The target was a HIT domain-containing protein from the Terrabacteria group.

Target sequence: MDIFCKIINNEIPSYTIYEDEIVKVFLDVNPNHIGHTLIVPKKHYQDFFDIDEEALHHILKVAKEIAALLKERLNYDGISLCENNGLGQEVKHFHLHLIPKYNNEEKLSLEEVYNKLK

Starting nanobody (both chains numbered sequentially): QVQLVESGGGLVQAGGSLRLSCAASGFTFDNLIYRWYRQAPGKEREWVAAIMSKGDDAYYADSVKGRFTISRDNAKNTVYLQMNSLKPEDTAVYYCNVATILRGYRILEYWGQGTQVTVSA

Modelled complex:
Amino acid sequence: MDIFCKIINNEIPSYTIYEDEIVKVFLDVNPNHIGHTLIVPKKHYQDFFDIDEEALHHILKVAKEIAALLKERLNYDGISLCENNGLGQEVKHFHLHLIPKYNNEEKLSLEEVYNKLK
Amino acid sequence: QVQLVESGGGLVQAGGSLRLSCAASGFTFDNLIYRWYRQAPGKEREWVAAIMSKGDDAYYADSVKGRFTISRDNAKNTVYLQMNSLKPEDTAVYYCNVATILRGYRILEYWGQGTQVTVSA
């Protein structure tokens, strides 16, 4: 049972901004930029090669909605979507990163970002 | 030096209540996760409840939801577990746990020594 499984089951609390039967969406606790968000399937898939297409489709649909929320509330200038496999995948549980980019980034704590997004 | 000291355990009849306390000291991290676990004889340790050191959201295992309440007093660095409507199934050693999430999603956590709770039928 990995750390994301524990976050999904609430054994480890998270700054959750969206949740449905398929995914949990929460802020990265060590963000690259404010609003750095993880979309994590509740079913365990190890990586991009393991995840089934229905789950992946749902994750990308949610990603579009979350990217729109991030734009509305944090007004990013760009956004990167990434998913690491092998080297660079620190948790062996599929997770999609949404990483906002800013020309002039505000200094906000995780709690302040969460309060803007919830 | 990190220290976690549980207290408040004891013997109580079914339907009764107990309040556990966990005094925490020696932590240097700002963002802590406070948790309670329990271990019944012959069983694996199981998660009971969690609360962040910041914010108001608390989380519970299904087996205790509606009966137990986790809370904290940041001024006293103390975490509480209010246990109501106790059942014999709640008999266990209860452990305080404090954790923080490090870069790379590694968990750094500390455990108390535990306090016995016994619920008689």
């Amino acid at each position: 049972m990995d750390i994301f499984c524990k976050i999904i089951n609430n054994e480890i609390p998270s700054y959750t901004i969206y949740e449905d039967e398929i995914v949990k969406v929460f802020l990265d606790v060590n963000p690259n930029h404010i609003g750095h968000t993880l979309i994590v399937p509740k079913k365990h898939y190890q990586d991009f090669f393991d995840i089934d297409e229905e789950a992946l489709h749902h994750i990308l649909k949610v990603a579009k909605e979350i990217a729109a929320l991030l734009k509305e509330r944090l007004n990013y200038d760009g956004i990167s979507l990434c998913e690491n496999n092998g080297l660079g995948q620190e948790v062996k549980h599929f997770h999609l990163h949404l990483i906002p980019k800013y020309n002039n980034e505000e200094k906000l704590s995780l709690e302040e970002v969460y309060n803007k997004l919830k | 030096q990190v220290q976690l000291v549980e207290s408040g355990g004891g013997l109580v009849q079914a339907g009764g209540s107990l309040r556990l306390s966990c005094a925490a000291s020696g932590f240097t991290f700002d963002n802590l996760i406070y948790r309670w676990y329990r271990q019944a004889p012959g069983k694996e340790r199981e998660w009971v409840a969690a609360i962040m050191s910041k914010g108001d959201d608390a989380y519970y295992a299904d087996s205790v939801k509606g009966r137990f309440t986790i809370s904290r007093d940041n001024a006293k660095n103390t975490v509480y577990l209010q246990m109501n409507s106790l059942k014999p199934e709640d008999t266990a050693v209860y452990y305080c746990n404090v954790a923080t999430i490090l870069r790379g999603y590694r968990i750094l956590e500390y455990w108390g020594q535990g306090t016995q709770v016994t619920v008689s039928a």

All structures and binding effects below were predicted by a model, not measured experimentally.

## Mutant 1

The model suggested that M52->K with R103->P left affinity about where it was. In CDR2, K52 kept methionine's contacts with target P13 and Y15 and added a hydrogen bond to the S14 backbone. In CDR3, proline rested against target N30 as arginine had. Binder K54 and Y105 lost contact with target E111 and V29, respectively. The starting design remained the parent sequence.

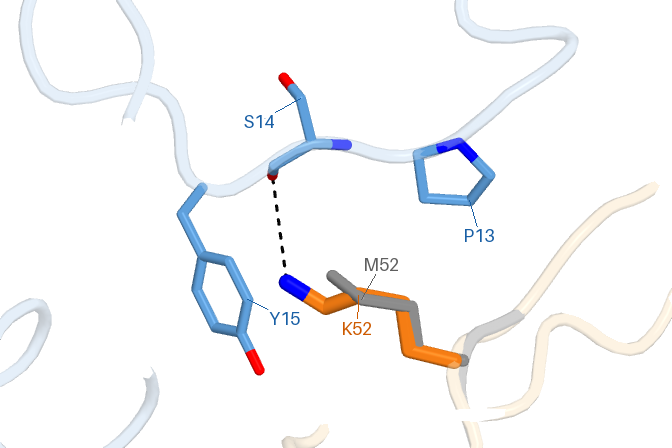
M52->K beside target P13, S14 and Y15, with the old side chain gray, the new one orange and target residues blue. The close-ups each come from a single predicted structure, whose polar contacts are dashed; a bond that most other predictions lack is treated as absent in the text.

## Mutant 2

Put simply, A50->R with I101->E was predicted to make the binder stick far less tightly. No reliable complex emerged. A50 in CDR2 had sat against target P13, and I101 in CDR3 against I3 and V29. Both replacements put charge at nonpolar contacts, so either could have been responsible.

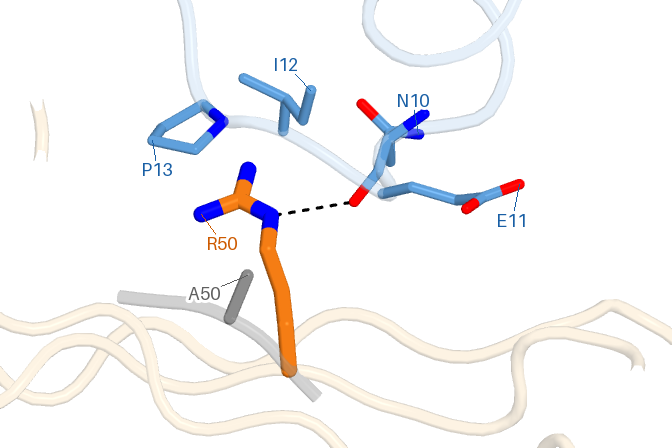
A50->R with target N10, E11, I12 and P13.

## Mutant 3

The predicted binding call for Y105->G was essentially no change. This CDR3 tyrosine had touched target I3, F4, D28, V29, L38 and V91, hydrogen bonding to D28 and the V29 backbone. Glycine only grazed I3 and V91. However, binder residues 101 to 103 gained hydrogen bonds to target N30, which may have compensated. The parent sequence was kept.

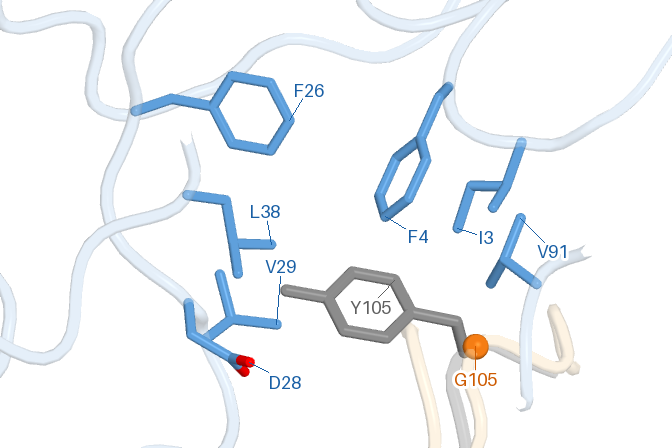
Y105->G with target I3, F4, F26, D28, V29, L38 and V91.

## Mutant 4

On this prediction, I51->P with Y105->R made binding much weaker. The model could not place the binder with confidence. I51 had only brushed target P13, but proline could have distorted its CDR2 strand, while arginine brought charge to the tyrosine's largely hydrophobic site.

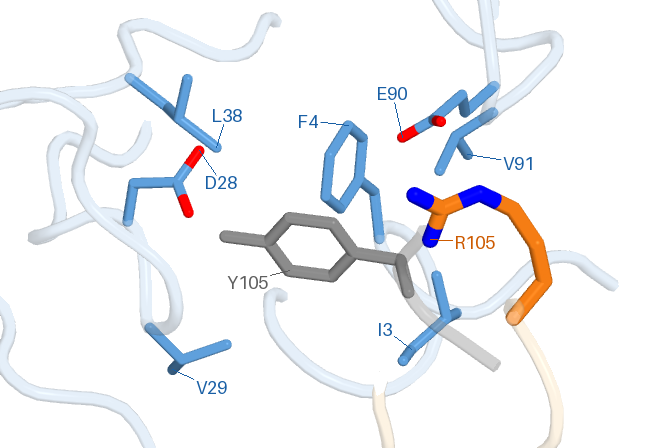
Y105->R, overlaid on the parent pose, with target I3, F4, D28, V29, L38, E90 and V91.

## Mutant 5

Computed against the parent sequence, R35->K with Y105->N was negative for binding. In CDR1, lysine lost arginine's salt bridge to target E11. N105 retained contact with target F4 and a hydrogen bond to D28, and CDR3 gained contacts with N30 and E90. Since removing the tyrosine side chain had been tolerated, the salt bridge was the likelier cause.

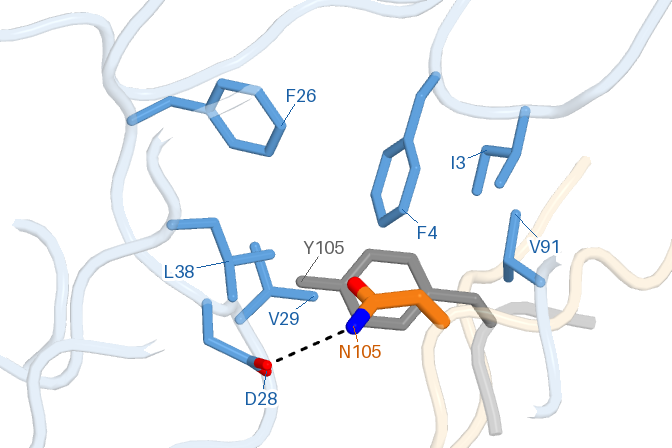
Y105->N with target I3, F4, F26, D28, V29, L38 and V91.

## Mutant 6

The model suggested that I101->F left affinity far lower than before. Isoleucine had nestled against target I3 and V29, whereas phenylalanine found no stable partner. The salt bridge from binder R35 to target E11 also disappeared, as did K54's contact with E111. The ring was probably too bulky and shifted the whole binder.

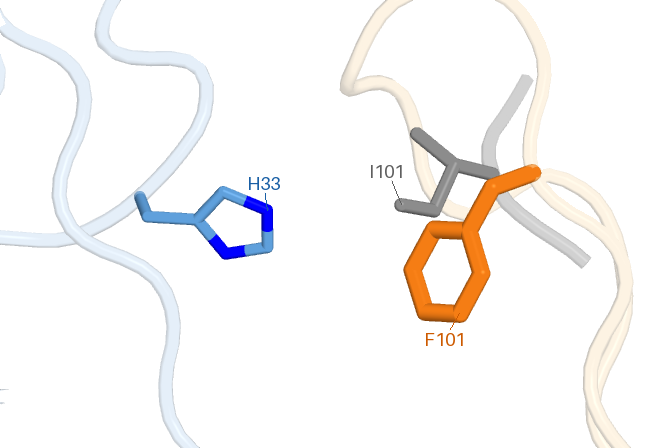
I101->F near target H33, with the old binder overlaid on the new pose.

## Mutant 7

Put simply, G55->S with I107->N gave a much looser predicted hold on the target. No trustworthy binding mode was found. G55 in CDR2 had made no lasting contact, while I107 in CDR3 had leaned on target I3 and I12. A polar amide plausibly suited those isoleucines poorly, although serine could also have contributed.

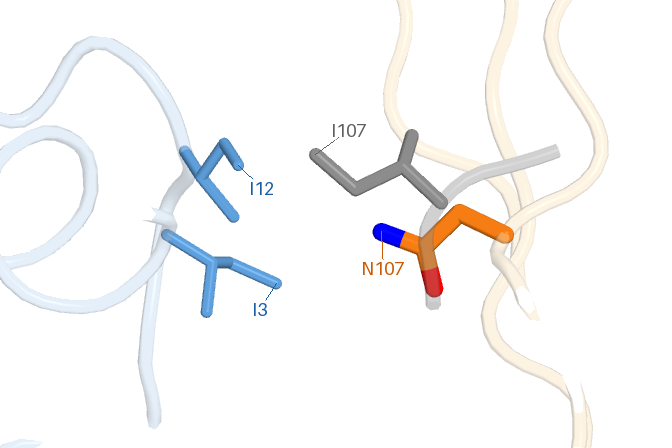
I107->N, overlaid on the parent pose, with target I3 and I12.

## Mutant 8

The predicted binding call for R35->K with R103->N was a loss. N103 scarcely reached target N30, and binder K54 left E111, though the L102 backbone gained a hydrogen bond to N30. K35 again only skimmed target E11 and I12. Positive charge alone seemed insufficient, perhaps because the salt bridge needed arginine's longer reach.

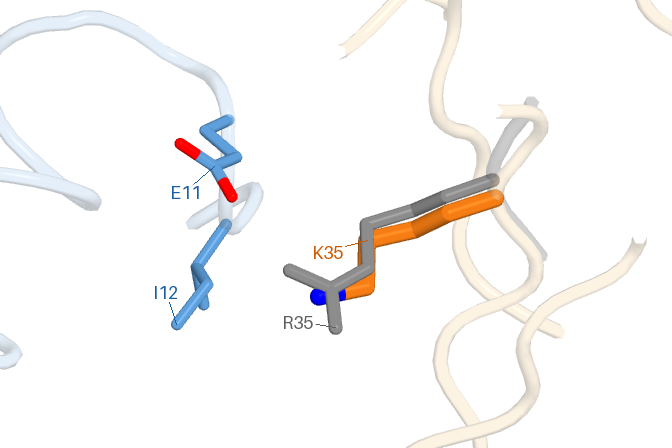
R35->K with target E11 and I12.

## Mutant 9

On this prediction, A50->I with I51->M weakened binding greatly. The complex could not be modelled with confidence. Both replacements were hydrophobic, so a branched side chain crowding target P13, where alanine had fitted, was a plausible cause. An effect of methionine on CDR2 could not be excluded.

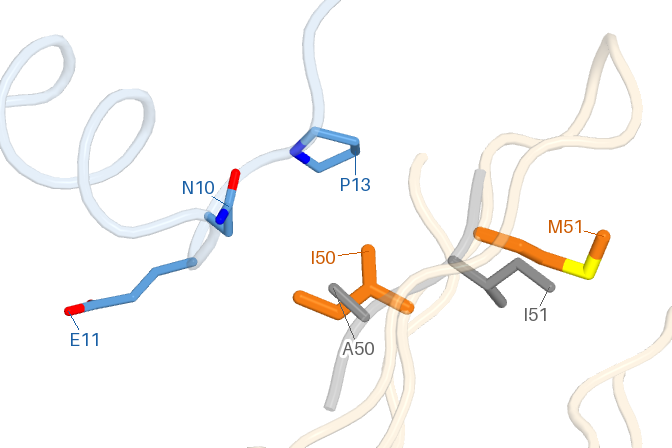
A50->I and I51->M with target N10, E11 and P13.

## Mutant 10

Computed against the parent sequence, I101->V with Y105->L was strongly negative for binding. Valine still met target I3 and V29, and the CDR3 backbone gained hydrogen bonds to N30. Leucine kept only F4 and V91 of the tyrosine's partners. Farther away, binder R35 lost its salt bridge to target E11 and K54 lost E111, suggesting that these modest changes had altered how the binder sat.

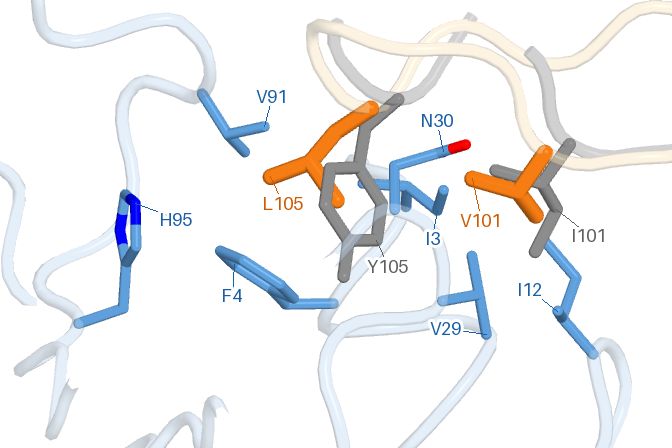
Y105->L and I101->V with target I3, F4, I12, V29, N30, V91 and H95.

## Mutant 11

The model suggested that R103->E with G104->Y left affinity roughly unchanged. Glutamate largely let go of target N30, but the binder's L102 backbone hydrogen bonded to it. Tyrosine lay against target E90, which glycine had hardly reached. This stretch of CDR3 appeared tolerant, and neither replacement was kept.

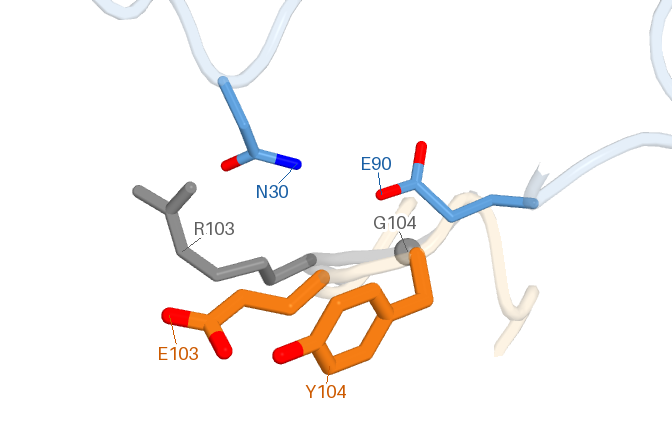
G104->Y and R103->E with target N30 and E90.

## Mutant 12

Put simply, G55->E was predicted to make the binder stick more tightly. Where glycine had offered no steady contact, glutamate lay against target Y15 and Y114, probably helping by extending the interface onto those rings. The binder's I101 backbone also gained a hydrogen bond to target N30, while Y105 lost V29. This mutant became the parent sequence.

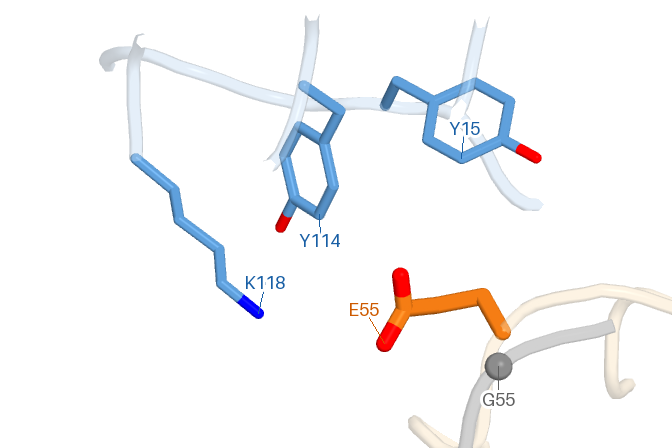
G55->E with target Y15, Y114 and K118.

## Mutant 13

The predicted binding call for G104->R with Y105->W was a gain. R104 settled against target E90. Tryptophan kept the tyrosine's contacts with target I3, F4, D28, L38 and V91 and added I7, F26 and V29. The hydrogen bonds from position 105 to D28 and from I101 to N30 were lost. Fuller hydrophobic burial was a likely benefit, though arginine near an acidic residue may also have helped. Both replacements were carried forward.

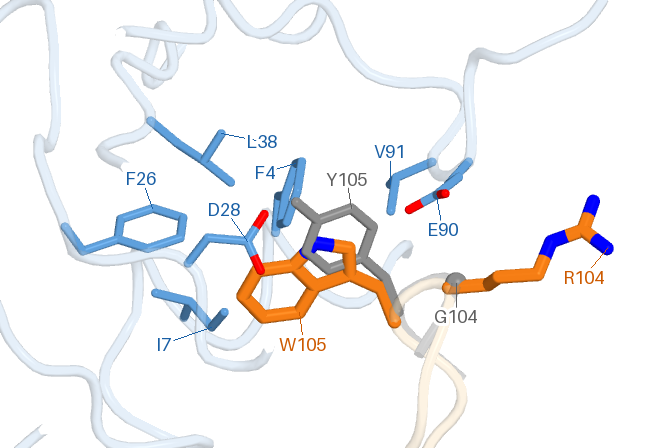
Y105->W and G104->R with target F4, I7, F26, D28, L38, E90 and V91.

## Mutant 14

On this prediction, N31->R with E55->K made binding stronger. In CDR1, asparagine had only grazed target E111, whereas arginine formed a salt bridge with it and touched Y15 and L110. K55 covered target Y15 and Y114 as glutamate had, suggesting that this contact accepted either charge. Hydrogen bonds from binder I101 to target N30 and from position 105 to D28 returned. Both replacements entered the parent sequence.

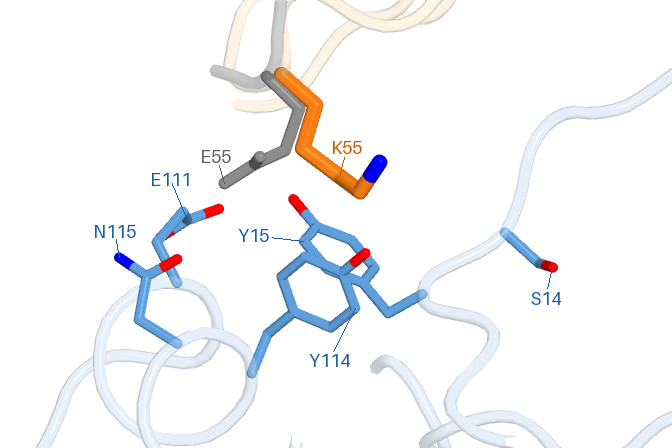
E55->K with target S14, Y15, E111, Y114 and N115.

## Mutant 15

Computed against the parent sequence, W105->I with I107->Y was heavily negative for binding. Isoleucine reached only target E90 and V91, giving up most of tryptophan's hydrophobic contacts and its D28 hydrogen bond. Y107 sat closer against target I3 and I12 and hydrogen bonded to K6, but binder I101 lost its bond to N30. The vacated hydrophobic site may have mattered, although the earlier tolerance of glycine there argued against lost bulk as the whole explanation.

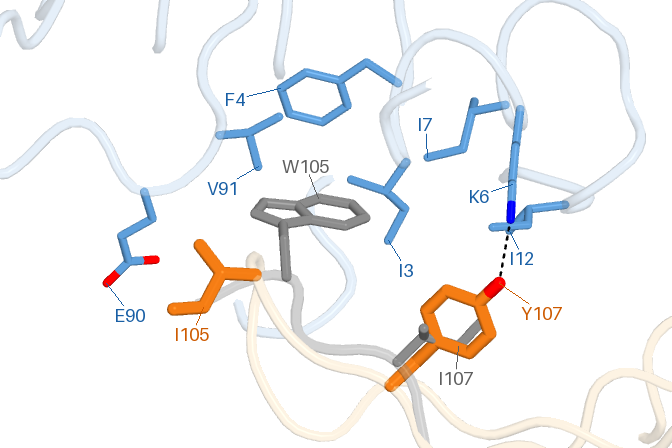
W105->I and I107->Y with target I3, F4, K6, I7, I12, E90 and V91.

## Mutant 16

The model suggested that R31->N with A50->Q left affinity much lower than before. Restoring asparagine removed the salt bridge to target E111 and the contacts with Y15 and L110. Q50 touched target E11, I12 and P13 and hydrogen bonded to the N10 and I12 backbones, but framework Y37 lost its hold on E11, and binder M52 lost S14. Glutamine may have gained its contacts by displacing existing ones.

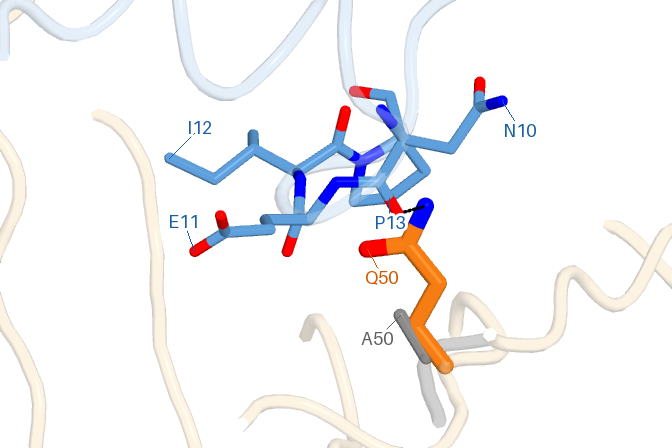
A50->Q with target N10, E11, I12 and P13.

## The final design and the target's preferences

The best design was mutant 14, carrying N31->R, G55->K, G104->R and Y105->W. It had a confidently modelled interface and was predicted to bind far better than the start.

Final sequence: QVQLVESGGGLVQAGGSLRLSCAASGFTFDRLIYRWYRQAPGKEREWVAAIMSKKDDAYYADSVKGRFTISRDNAKNTVYLQMNSLKPEDTAVYYCNVATILRRWRILEYWGQGTQVTVSA

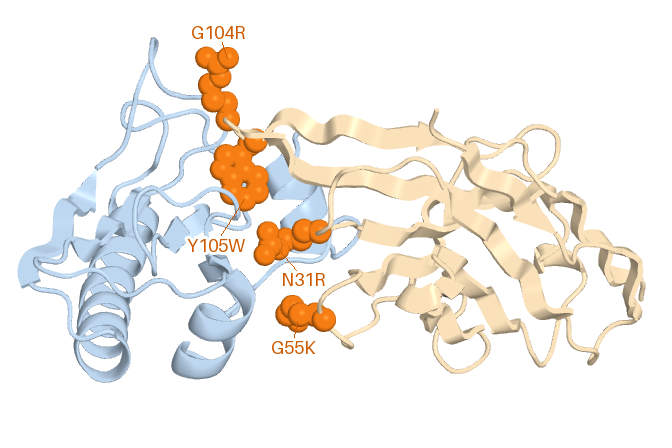
The final complex, with the target pale blue, the binder pale orange and side chains differing from the start as orange spheres.

The predictions favored a conserved core around target N10 to P13: binder R35 and Y37 holding E11, with I33, W47, A50, M52 and Y59 alongside. They also favored isoleucine at 101 against target I3 and V29. Around that core, they favored arginine at 31 for target E111, a long side chain at 55 against Y15 and Y114, and tryptophan at 105, paired with R104, in the hydrophobic site around F4, F26 and L38. Position 103 appeared permissive.

The clearest replacement to avoid was phenylalanine at 101, the only one predicted to do harm when tested alone. Evidence from paired replacements also argued against lysine at 35, larger residues at 50, valine or glutamate at 101, leucine, isoleucine or arginine at 105, and changes at 51 or 107.